The target is the surface layer protein A domain-containing protein from Lacticaseibacillus saniviri.

Target sequence: MKWGIKAAMLLAITAGFAMAQQHAVQAAPNSLIGVPTPEQHQLNNDELTPLNGVLTIKYHPGYGIAVWDTPLEGRKVATPHKLMTGTHWRYSAIYVDYVGWWVRVGQNQWISMTYTNLELPMSWHITPYQKTVTINYRKGYGIAMWQAVPTGRTVIAGKTLPTGSHWCTWWQAVTPTGRVLYNLGGNQWIEQQYVK

Starting minibinder sequence: MEEERERERRRFRMWFRKLFKILIKLWQLLGSGSADSEKMEKLIKQFKEIYEKMKNFNPAGLSEEERKKFYKMKKEFYKNMDFFERFLNR

Backbone model:
């Protein structure tokens, strides 16, 4: 039975959820004639980074996270509704500075990246790591190989590494959620939990 | 002067965001499977130019917590860049 292929297909299905389950917390329109828009709640193209994808809320089961009107100081709750743990949301932009990482889920609707499953490679702690490792999964099975993309990582289709095979590593990456990946050269990454 | 500190903080935030945008472009090139070495070299050069401007930034106006995050993020961005440089040399 090829469970490594099923795991790869499940992760590919996760990418497909972006098309089926898209929810945004909507903000009321505030474009009224003669009413100035507060400038500190508006970001221009120099202050944000467009990046589209789907995230999953990662907090405590049965709990949700707040949605803020801006990632900037002076932020206020944008809507009384929280985004519940385990739900999937479309995002359109990232804002980053020395105080944190923020993700736009709607017009004037921002959440802390801390409460998401996002593991953008720009947030990885990458250090040299040169070692020979052995794939340590289930006998007769292999593990997925991953490629890094701006929104995180995706499985490399049709590439699995057999249990017991040996590979040279070049880099180690530690993600914001504490996952460890090893680089096998180029854009080829494997999970630490499956090697020895 | 508080106005001088705030202006310096805004300039620094601008540099951080520019570096972040360059890193996204580098990861986009790598993830596309068409690792165009000329485009990557140009982006790495741009990153280094901006990073050099940030090197002389005086963080005196930052709180202790902000200063810790500043140095942590600066190191993480540099390590990302180190990866791309060695990618091109392999």

Every structure here is predicted, and each mutation's effect is inferred from the modelled interface rather than measured.

## Variant 1: G31A

We begin with G31A, which is computed to be favorable. In the binder's first helix, G31 only grazes the target's Q147, A148, V149 and N187. Alanine adds a methyl group that rests against V149. That small hydrophobic contact, perhaps with alanine's greater preference for helices, may explain the gain. This variant becomes the parent.

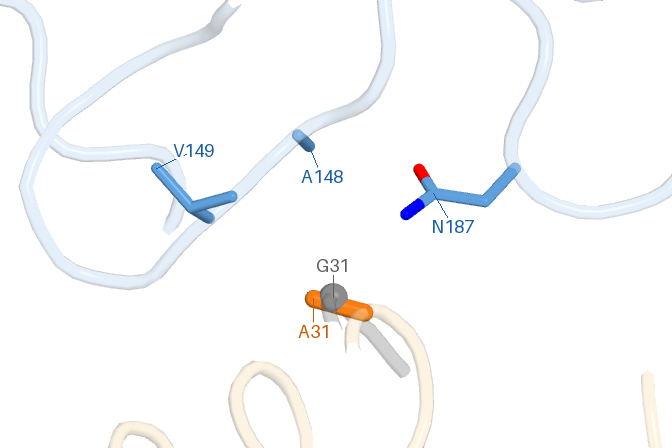
G31A beside target A148, V149 and N187, with the old side chain gray, the new one orange and target residues blue. Throughout, dashed lines are the polar contacts of just the one model drawn; the text counts only contacts that most of the models share.

## Variant 2: F20M, F70V, F77M

Together, F20M, F70V and F77M leave predicted binding about the same. Binder F20 lies against the target's T49, I94, V96, W101 and M122. Methionine keeps the last three and adds D97, so a flexible hydrophobic chain seems acceptable here. In the third helix, V70 still touches target Y98 but loses a backbone hydrogen bond, while M77 lets go of target W101. We keep the parent.

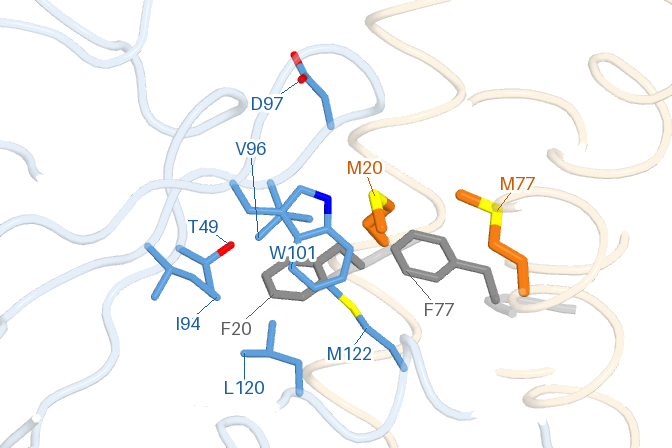
F20M and F77M with target T49, I94, V96, D97, W101, L120 and M122.

## Variant 3: R13K

The calculation is essentially indifferent to R13K. Lysine gives up arginine's hydrogen bond to target Y98, but keeps the packing against D97 and Y98 and the salt bridge to D97. The positive charge may matter more than the hydrogen bond. The parent stays.

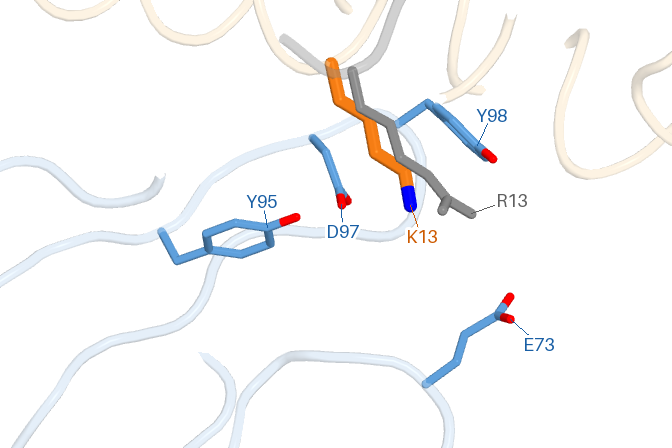
R13K with target E73, Y95, D97 and Y98.

## Variant 4: W27V

W27V is predicted to destabilize the complex severely. The binder's tryptophan spans target P121, M122, I126, A148 and P150, whereas valine reaches only the first two. Binder N80 also loses its hydrogen bond to the target backbone at P121. This broad nonpolar patch apparently needs a large side chain, so W27 remains.

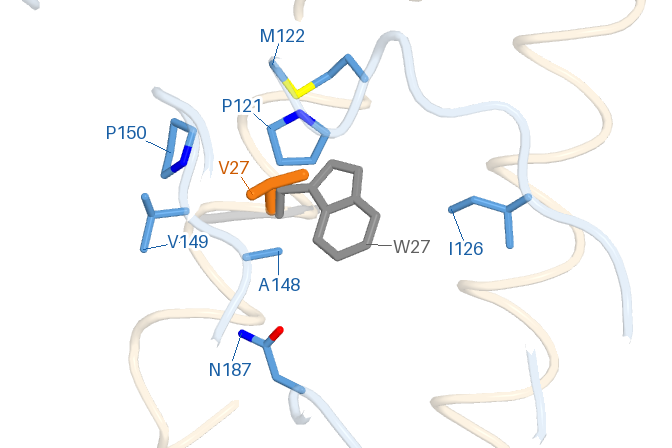
W27V with target P121, M122, I126, A148, V149, P150 and N187.

## Variant 5: F12W, R13V, F70Y

The combination of F12W, R13V and F70Y is strongly disfavored by the calculation. W12 still touches target Y98, but V13 can form neither the salt bridge to D97 nor the hydrogen bond to Y98. Y70 loses phenylalanine's packing and backbone hydrogen bond with Y98. Either set of losses could be responsible, and we carry nothing forward.

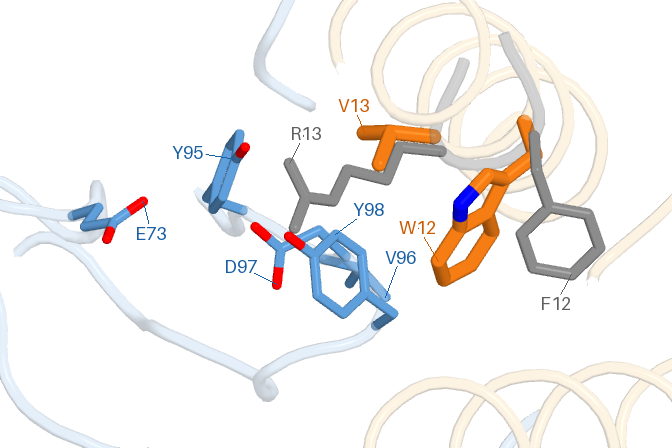
R13V and F12W with target E73, Y95, V96, D97 and Y98.

## Variant 6: I24F, L30G, N80F

With I24F, L30G and N80F, the design is predicted to bind far more weakly. The binder shifts on the target. F24 trades target P150 for T49, and G30 loses contact with N187. F80 abandons the hydrogen bond to P121 and touches target I13 instead. With so much rearranged, we cannot single out one mutation. The parent stands.

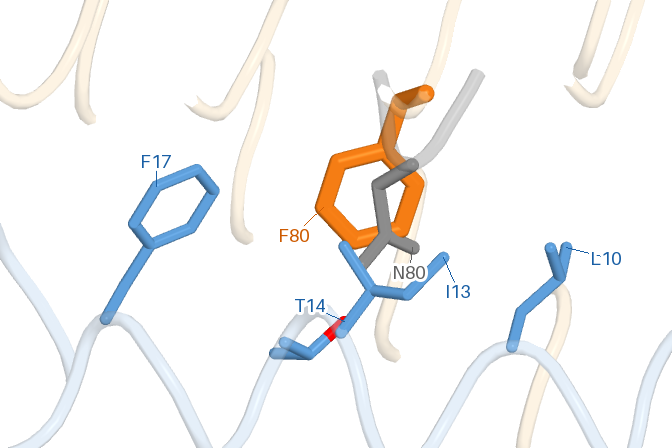
N80F with target L10, I13, T14 and F17, the old binder laid onto the new pose.

## Variant 7: Q28L, M73L, N80V

Next come Q28L, M73L and N80V, together computed to be highly unfavorable. L28 still meets target P150. Binder M73 touched target D97, Y98 and W101, but leucine keeps only Y98. Valine at binder position 80 cannot donate a side-chain hydrogen bond to P121. That loss recurs from the previous variant, though again alongside other changes. We discard all three.

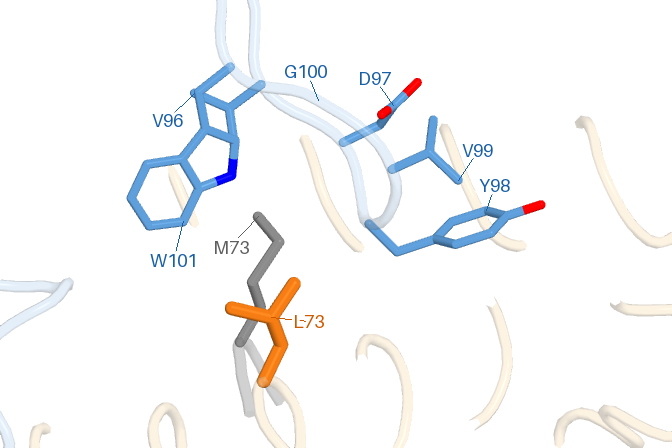
M73L with target V96, D97, Y98, V99, G100 and W101.

## Variant 8: F20Y, A31L, M73D

F20Y, A31L and M73D are predicted to destabilize the complex greatly. The binder's placement becomes too uncertain for us to read contacts. Possible causes include a hydroxyl in a largely hydrophobic site, crowding beside target V149, and a negative charge near target D97. The parent is unchanged.

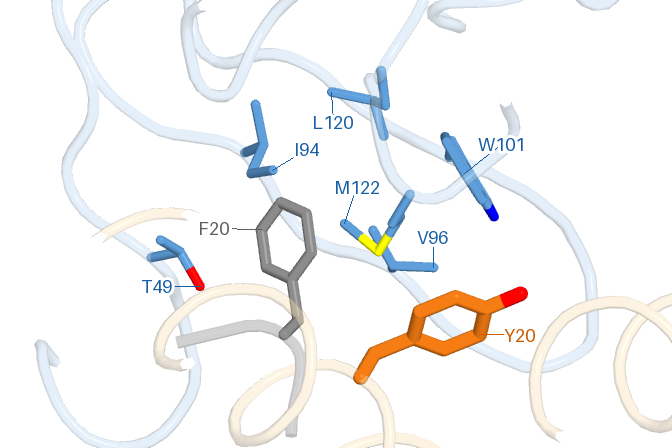
F20Y with target T49, I94, V96, W101, L120 and M122.

## Variant 9: F20W, W27V, A31F

The calculation heavily disfavors F20W, W27V and A31F together. The binder docks differently: W20 moves to target E47, Y95 and D97, V27 to V96 and W101, and F31 onto part of the surface F20 used to cover. The new contacts evidently do not replace the old arrangement. W27V was already costly alone, so we learn little about the other two, and keep the parent.

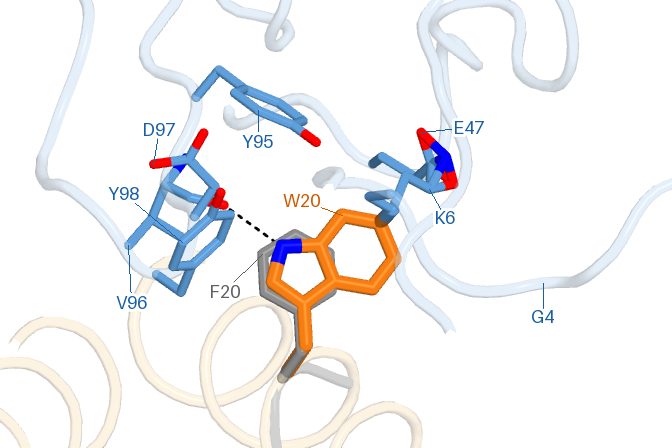
F20W with target G4, K6, E47, Y95, V96, D97 and Y98, the old binder laid onto the new pose.

## Variant 10: F83I

On its own, F83I is predicted to weaken binding sharply. In the parent, binder F83 lies against target I126, W171 and W189. With isoleucine, no reliable binding arrangement emerges. Hydrophobicity alone seems insufficient, and the two tryptophans probably suit a flat aromatic partner. We retain F83.

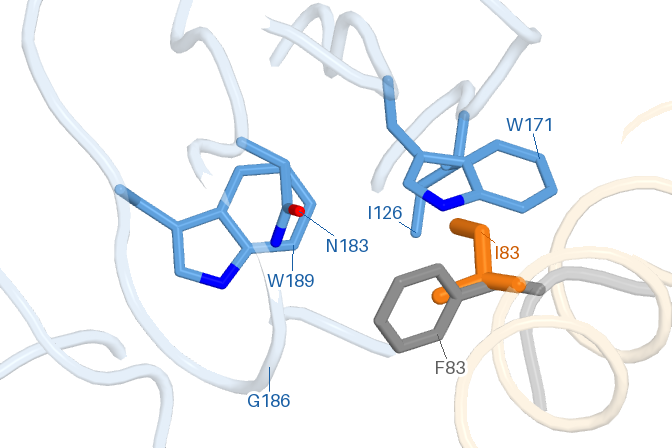
F83I with target I126, W171, N183, G186 and W189, the variant laid onto the parent's pose.

## Variant 11: F16I

F16I makes little computed difference. Isoleucine keeps the contact with target D97 and loses Y98. Elsewhere, binder R13 gains a hydrogen bond to target Y95, while binder F20 and W27 shed some packing. This ring appears dispensable, but replacing it offers no advantage, so the parent stays.

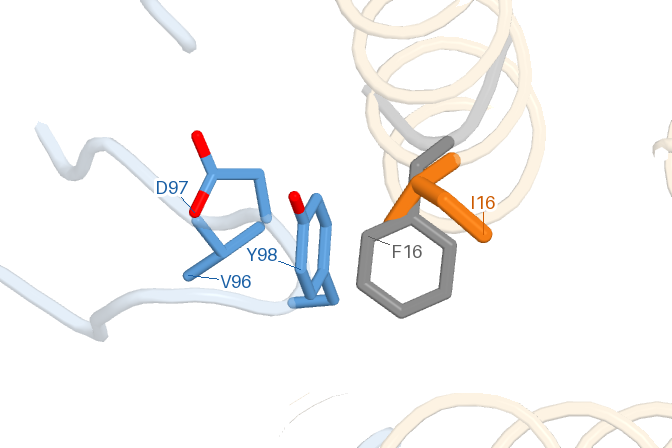
F16I with target V96, D97 and Y98.

## Variant 12: R9E, L30A, R86H

The set R9E, L30A and R86H is predicted to stabilize the complex. A30 still touches target N187 and now hydrogen bonds to it through the binder's backbone, perhaps because a smaller side chain allows a closer approach. Binder F87 also reaches N187, although A31 loses target V149. Position 9 still only brushes target Y98, and H86 keeps arginine's contact with target W171. The credit is shared, and all three enter the new parent.

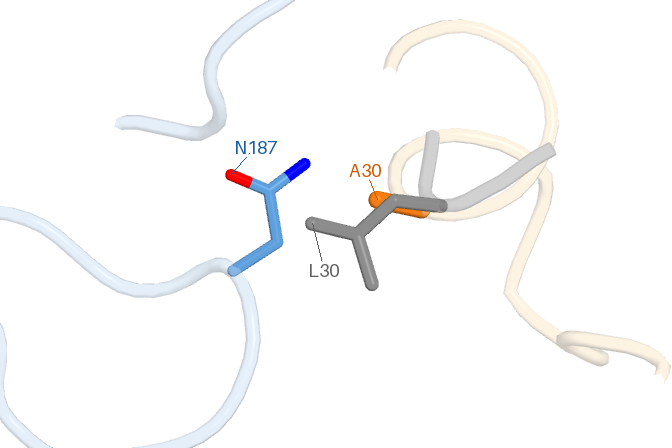
L30A beside target N187.

## Variant 13: F70Y, M73Y, E76R

Much weaker binding is predicted for F70Y, M73Y and E76R. The binder adopts another pose. Y70 loses target Y98, and binder Y73 hydrogen bonds to target E73. Binder E76 had lain along target S123, W124 and H125, hydrogen bonding to the histidine. Arginine instead bonds to the target backbone at Y98 and V99. The charge reversal or the added bulk may drive the move. We keep the parent.

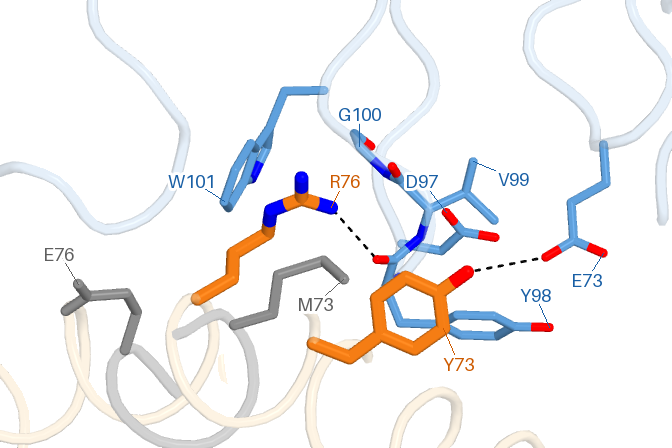
E76R and M73Y with target E73, D97, Y98, V99, G100 and W101, the old binder laid onto the new pose.

## Variant 14: N80L

N80L alone is computed to be very unfavorable. Leucine touches target I126 but gives up M122 and the hydrogen bond to the P121 backbone. Binder P59, F70 and M73 also lose target Y98. This isolates position 80, and fits the earlier phenylalanine and valine variants: asparagine's amide probably holds the third helix in place. N80 stays.

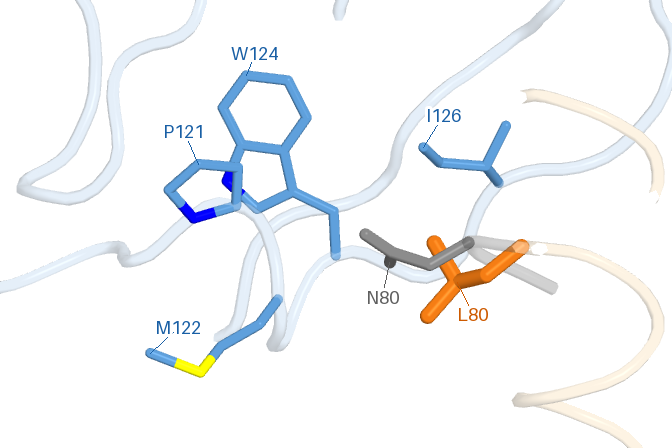
N80L with target P121, M122, W124 and I126.

## Variant 15: F12V, M73K, K79G

F12V, M73K and K79G together are favored by the calculation. V12 preserves the contact with target Y98. K73 keeps target W101 but loses Y98 and V99, and G79, like the lysine before it, scarcely reaches target I126. Binder R13 gains packing on target D97, and binder D82 on W171, while binder E76 loses its hydrogen bond to H125. These mixed changes do not clearly explain the gain. We carry all three forward.

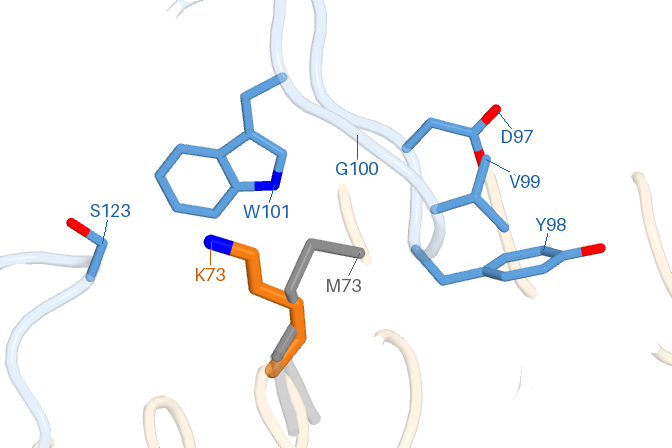
M73K with target D97, Y98, V99, G100, W101 and S123.

## What this target wants

The best design combines G31A, R9E, L30A, R86H, F12V, M73K and K79G, and is predicted to bind much more tightly than the starting one, with a confidently modelled interface.

Final sequence: MEEEREREERRVRMWFRKLFKILIKLWQLAASGSADSEKMEKLIKQFKEIYEKMKNFNPAGLSEEERKKFYKKKKEFYGNMDFFEHFLNR

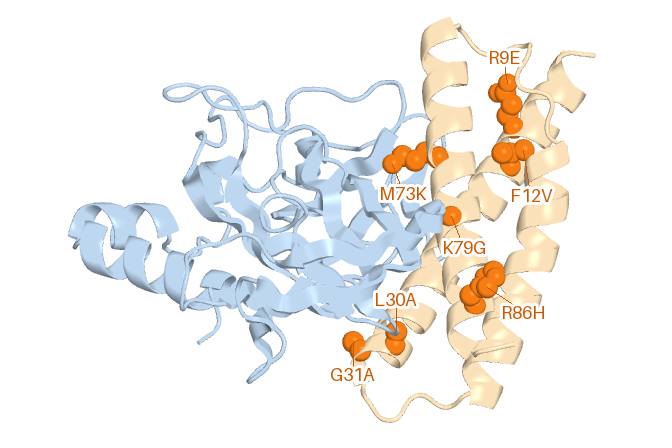
The final complex, target pale blue and binder pale orange, with side chains that differ from the start as orange spheres.

The predictions favor two aromatic anchors on the binder: W27 across the target's P121, M122, I126, A148 and P150, and F83 against I126, W171 and W189. They also favor N80, hydrogen bonding to the target backbone at P121 and W124. Single mutations support all three.

More tentatively, they favor phenylalanine or methionine at binder position 20, over target V96, W101 and M122, and a positive charge at position 13, facing target D97. Alanine suits position 31 and, in combination, position 30 beside target N187.

Avoid small or branched aliphatic replacements for the aromatic anchors, and hydrophobic replacements for N80. Larger residues at 20 and 31, tyrosine at 70 and arginine at 76 also call for caution, though these appear only in disfavored combinations.